# Side-chain replacements in a minibinder against an archaeal divalent cation tolerance protein

The target was a divalent cation tolerance protein from Archaea. Its binding site spanned strands, loops and adjoining helices, and mixed aromatic with charged side chains.

Target sequence: MYTVVFITAPDRENGKKIARHLLEKRLASCVNMTPTSSTYWWEGKIEEAEEVLLIVKTTSDKVNDLVKEVKTIHPYQVPEIIALPVVAGYAEYLRWVERETHA

Starting 82-residue minibinder: SSAEYREELTDAVDAASNAEDEEVFNRSLAQVKEAVRRLQRVRDVEGLKSARIMMRRNYQSWGKEGYEEALDVVEEALRALQ

All structures and changes in binding were predicted computationally, and none was confirmed by measurement. Each variant was made from, and compared with, the best binder so far, termed the current lead.

## 1. Variant S17T

Ser17, in binder helix 1, had no consistent contact with the target. Predicted binding was essentially unchanged by S17T. Threonine found no partner either, and binder Ser61 lost its hydrogen bond to target Gln77. The starting design remained the lead.

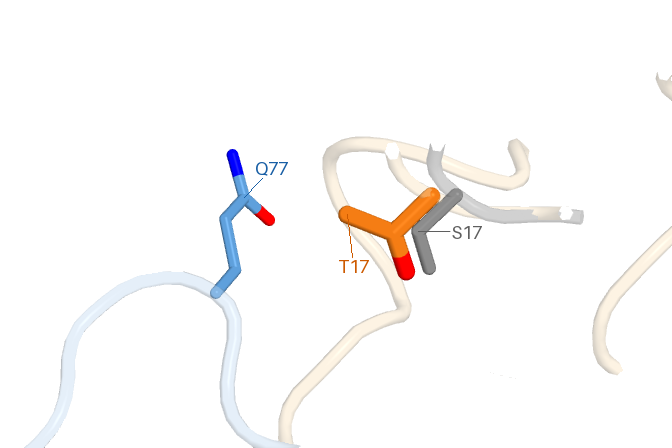
S17T with target Gln77, showing the old side chain in gray, the new in orange and target residues in blue. Throughout, dashed lines are the polar contacts of just the one model drawn; the discussion ignores those that don't recur across predictions.

## 2. Variant V13A

Val13, also in binder helix 1, only grazed target Pro75. Judged against the current lead, the modelled hold of V13A was far looser. No reliable complex emerged, and so marginal a contact does not readily explain so large a loss.

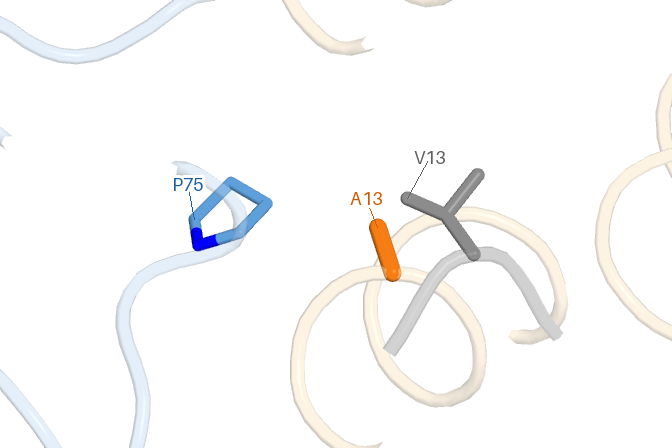
V13A with target Pro75.

## 3. Variant S17V

S17V placed valine at the binder's unengaged Ser17. Predicted affinity increased, and this variant became the lead. Val17 packed against target Pro75 and Gln77. Binder Val13 settled onto Pro75 and Asp14 engaged target Lys17 and Ile73, although Arg57 and Tyr67 of the binder gave up contacts. Since the similarly shaped threonine had not helped, a fully nonpolar side chain probably suited this loop.

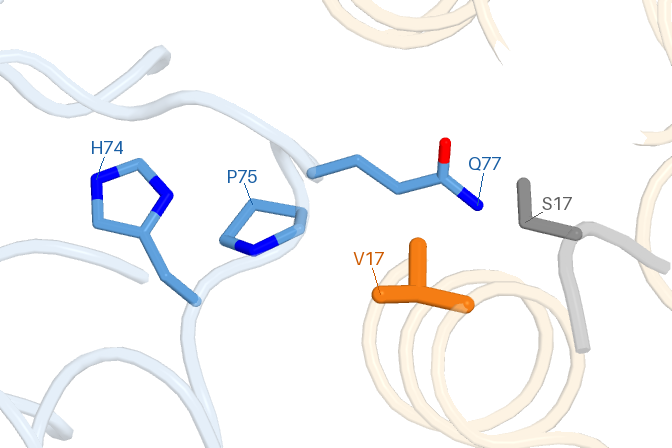
S17V with target His74, Pro75 and Gln77.

## 4. Variant D14P

Binder Asp14 formed a salt bridge with target Lys17 and lay against Ile73. With D14P, computed engagement faded sharply. Proline reached target Pro75, but binder Asp11, Val13 and Asn18 all lost contacts. Lacking a backbone amide hydrogen, proline plausibly distorted helix 1.

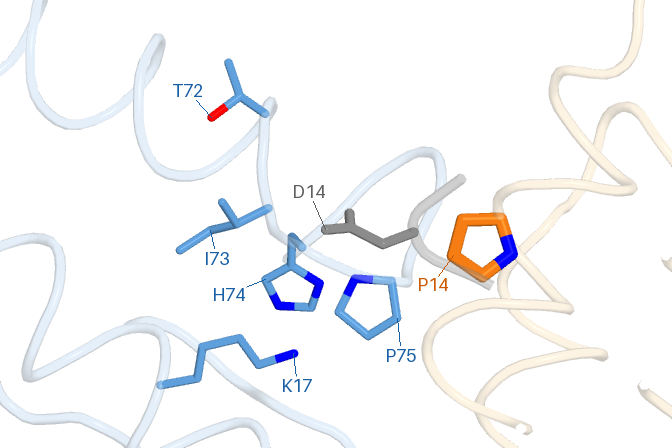
D14P with target Lys17 and Thr72 through Pro75.

## 5. Variant R57V, N58Q

In binder helix 3, Arg57 lay against target Tyr40 and Tyr76 and paired with Glu51, while Asn58 hydrogen-bonded to the target backbone at Pro75 and Gln77. Predicted binding was severely impaired by R57V with N58Q, and the binder could not be placed with confidence. Valine cannot form the salt bridge and glutamine may overreach the backbone, but their effects were not separated.

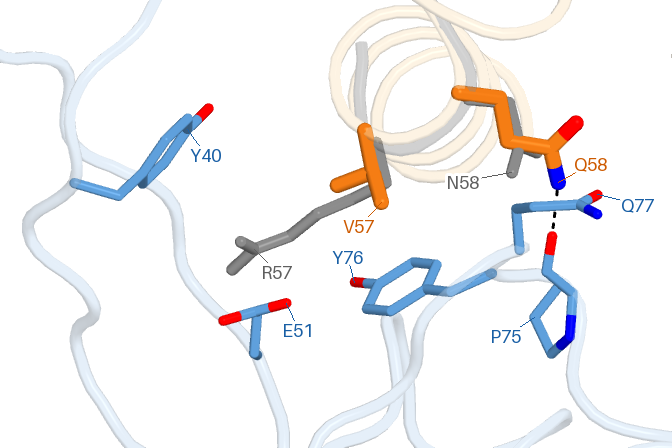
R57V and N58Q with target Tyr40, Glu51 and Pro75 through Gln77.

## 6. Variant R6Y, I53R

Binder Arg6, in helix 1, paired with target Glu13, and Ile53, in helix 3, nestled against target Pro10, Ala49 and Glu51. With R6Y and I53R, the expected hold was far looser than the lead's. The bound arrangement was uncertain. Either the missing salt bridge or a long, charged side chain crowding position 53 could have been responsible.

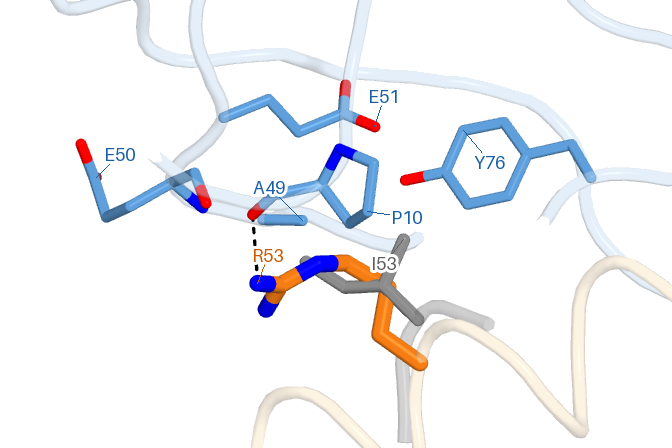
I53R with target Pro10, Ala49, Glu50, Glu51 and Tyr76.

## 7. Variant Y59E

Tyr59, in binder helix 3, rested on target Trp42 and Glu43. Predicted affinity decreased greatly with Y59E, and no dependable binding mode remained. Glutamate presumably sacrificed aromatic packing while bringing a like charge near Glu43.

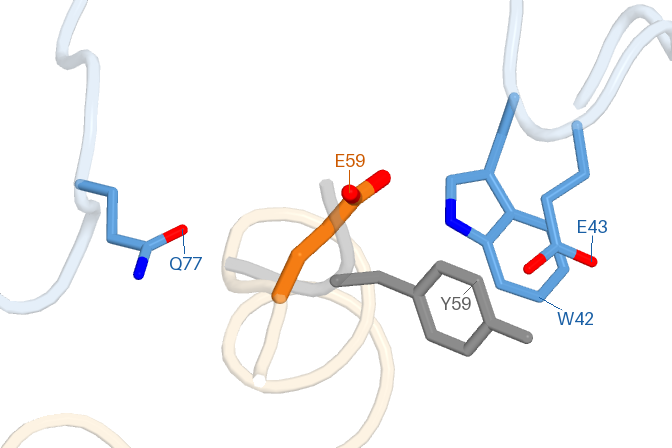
Y59E with target Trp42, Glu43 and Gln77.

## 8. Variant S61D

Ser61, further along binder helix 3, touched and hydrogen-bonded to target Gln77. Modelled engagement fell steeply with S61D. No convincing complex was obtained, perhaps because a larger, charged group was costly to bury against this loop.

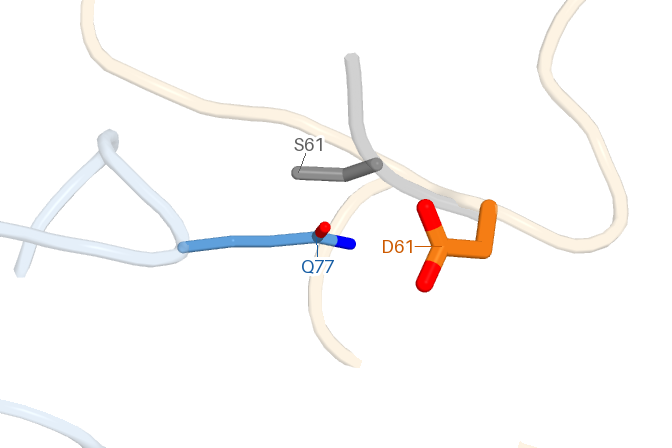
S61D, superimposed on the earlier design's pose, with target Gln77.

## 9. Variant L71R

Leu71, in binder helix 4, packed against target Trp42. Binding was predicted to be greatly impaired by L71R. Arginine made no lasting contact and binder Val17 and Asn18 lost interactions, although Tyr67 reached target Trp42. The indole apparently favored a nonpolar neighbor at position 71.

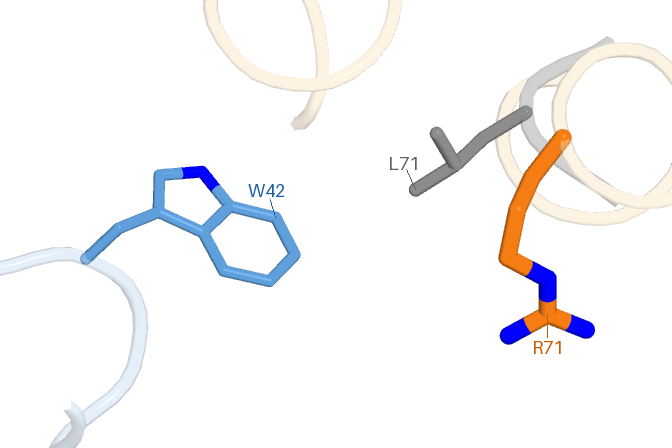
L71R with target Trp42.

## 10. Variant R6Y, R57Y

Binder Arg6 and Arg57 formed salt bridges with target Glu13 and Glu51, respectively, and Arg57 also lay against target Tyr40 and Tyr76. With tyrosine at both positions, the computed hold was far looser than the lead's. The interface was left undefined. Both variants lacking Arg57 fared poorly, but so did both lacking Arg6, and neither residue was replaced alone.

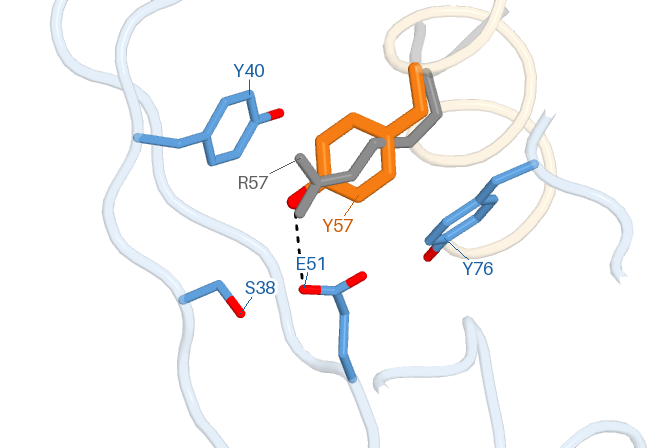
R57Y with target Ser38, Tyr40, Glu51 and Tyr76.

## 11. Variant E68R

Glu68, in binder helix 4, had no stable partner on the target. E68R increased predicted affinity and joined S17V in the lead. Arg68 formed a salt bridge with target Glu43, suggesting that the charge reversal suited this acidic loop. Binder Arg56 gained a hydrogen bond to target Tyr40, and Gln60 engaged target Trp41 and Trp42, while helix 1 lost polar contacts with target Asn14 and Lys17.

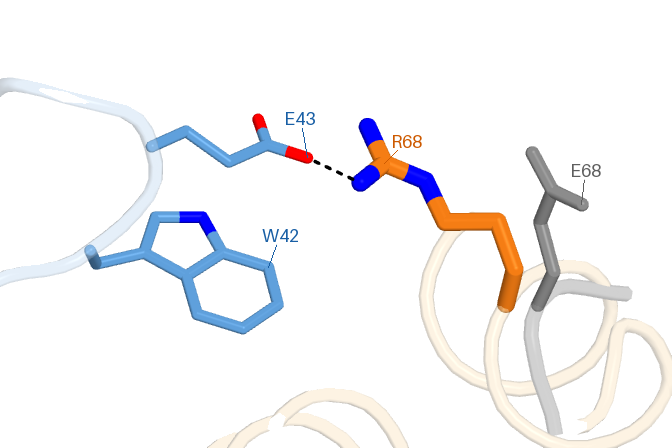
E68R with target Trp42 and Glu43.

## 12. Variant D14I, S61A

In the current lead, Asp14 only brushed target Lys17 and Thr72 through His74, while Ser61 rested on target Val78. With D14I and S61A, predicted engagement intensified greatly, and both were carried forward. Ile14 packed against target Ile73 and Pro75, and Ala61 against target Gln77 and Val78. Binder Thr10 and Asp11 also regained their links to target Asn14 and Lys17. Better nonpolar packing was a likely cause, although neither replacement could be credited alone.

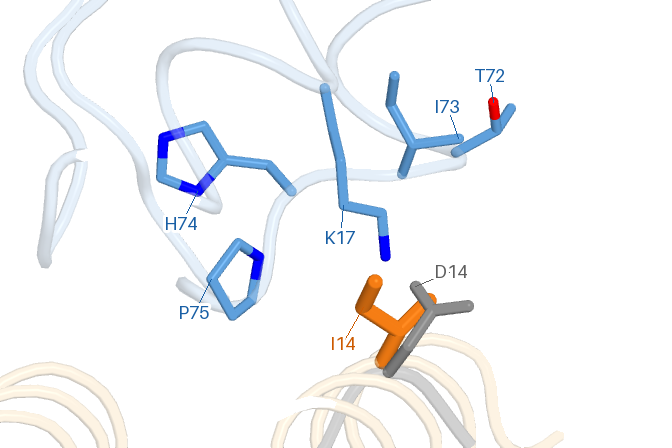
D14I with target Lys17 and Thr72 through Pro75.

## 13. Variant R68H

R68H replaced the binder arginine paired with target Glu43. Predicted binding was impaired, so the lead kept Arg68. Histidine scarcely reached Glu43; being shorter and mostly neutral, it probably could not sustain the salt bridge.

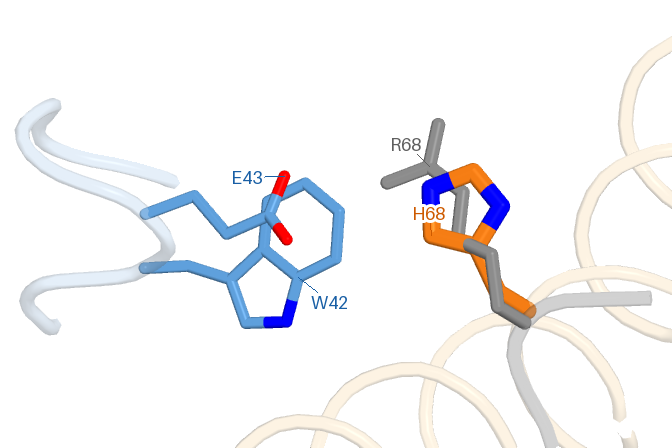
R68H with target Trp42 and Glu43.

## 14. Variant I53L, W62T

In binder helix 3, Ile53 contacted target Pro10, Tyr40, Ala49 and Glu51, and Trp62 covered target Gln77 and Val78. With I53L and W62T, the modelled hold was about as firm as that of the lead, which was retained. Leu53 lost Pro10 and Thr62 lost Val78, but their remaining packing apparently sufficed.

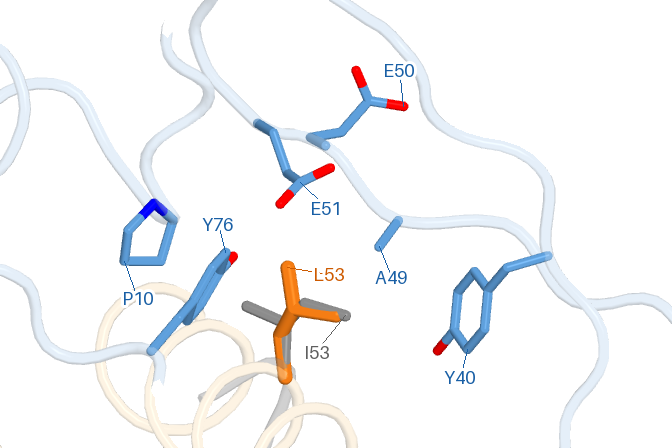
I53L with target Pro10, Tyr40, Ala49 through Glu51 and Tyr76.

## 15. Variant R56F, W62Y

Arg56, in binder helix 3, lay against target Tyr40 and Trp42, hydrogen-bonded to Tyr40 and paired with Glu47; binder Trp62 touched target Gln77 and Val78. Expected affinity decreased with R56F and W62Y. Both new rings preserved the packing, but Phe56 lacked arginine's polar bonds, and helix 1 also lost polar contacts. This pointed toward position 56, although its replacement was not tested alone.

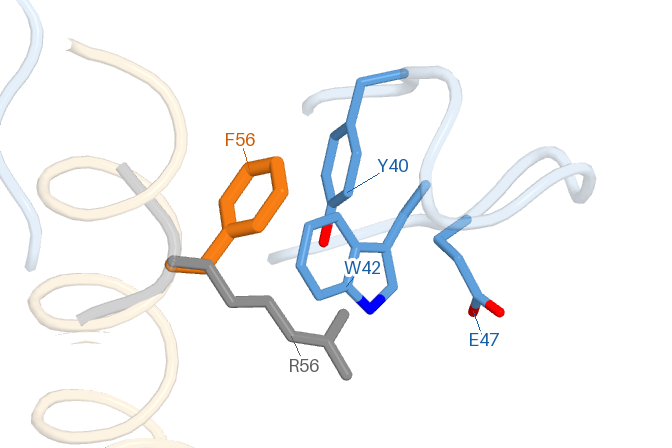
R56F with target Tyr40, Trp42 and Glu47.

## 16. Variant V17L, W62L

Binder Val17 met target Tyr76 and Gln77, with a backbone hydrogen bond to the latter, while Trp62 lay over target Gln77 and Val78. Under V17L and W62L, computed engagement remained roughly steady, and the lead stood. Leu17 spanned target Pro75 through Gln77 without that hydrogen bond, and Leu62 retained only Gln77. Gains and losses may have balanced.

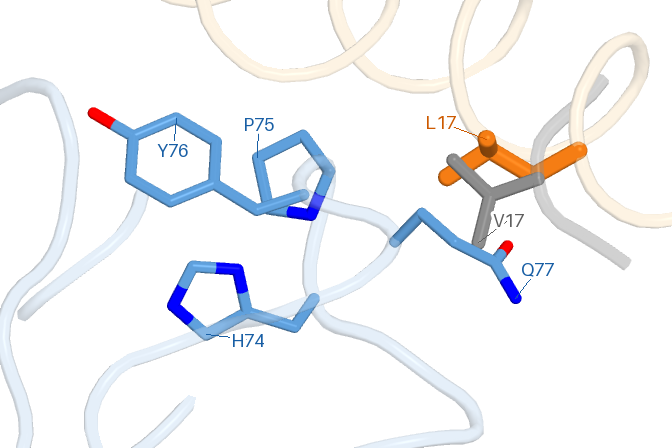
V17L with target His74 through Gln77.

## The final design and the preferences of the target

The best design was variant 12, which carried D14I, S17V, S61A and E68R and was predicted to bind far better than the start.

Final sequence: SSAEYREELTDAVIAAVNAEDEEVFNRSLAQVKEAVRRLQRVRDVEGLKSARIMMRRNYQAWGKEGYREALDVVEEALRALQ

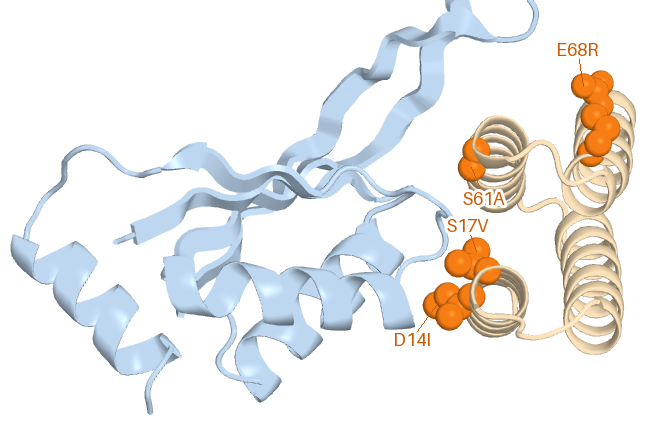
The final complex, with the target pale blue, the binder pale orange and side chains differing from the start as orange spheres.

The predictions favored nonpolar side chains along the target's Ile73 to Val78 segment: valine at binder positions 13 and 17, and isoleucine at 14 together with alanine at 61. Around target Trp42, they favored aromatic Tyr59 and aliphatic Leu71. Binder arginines 56, 57 and 68 complemented target Glu47, Glu51 and Glu43, respectively, with the clearest evidence at 68, while binder Asn58 hydrogen-bonded to the loop backbone.

In paired replacements, the binder tolerated leucine at 17 or 53 and smaller residues at 62. The predictions disfavored alanine at 13, proline at 14, acids at 59 or 61, histidine at 68 and arginine at 71, as well as the pairs that removed Arg56 or Arg57 or put a charge at 53.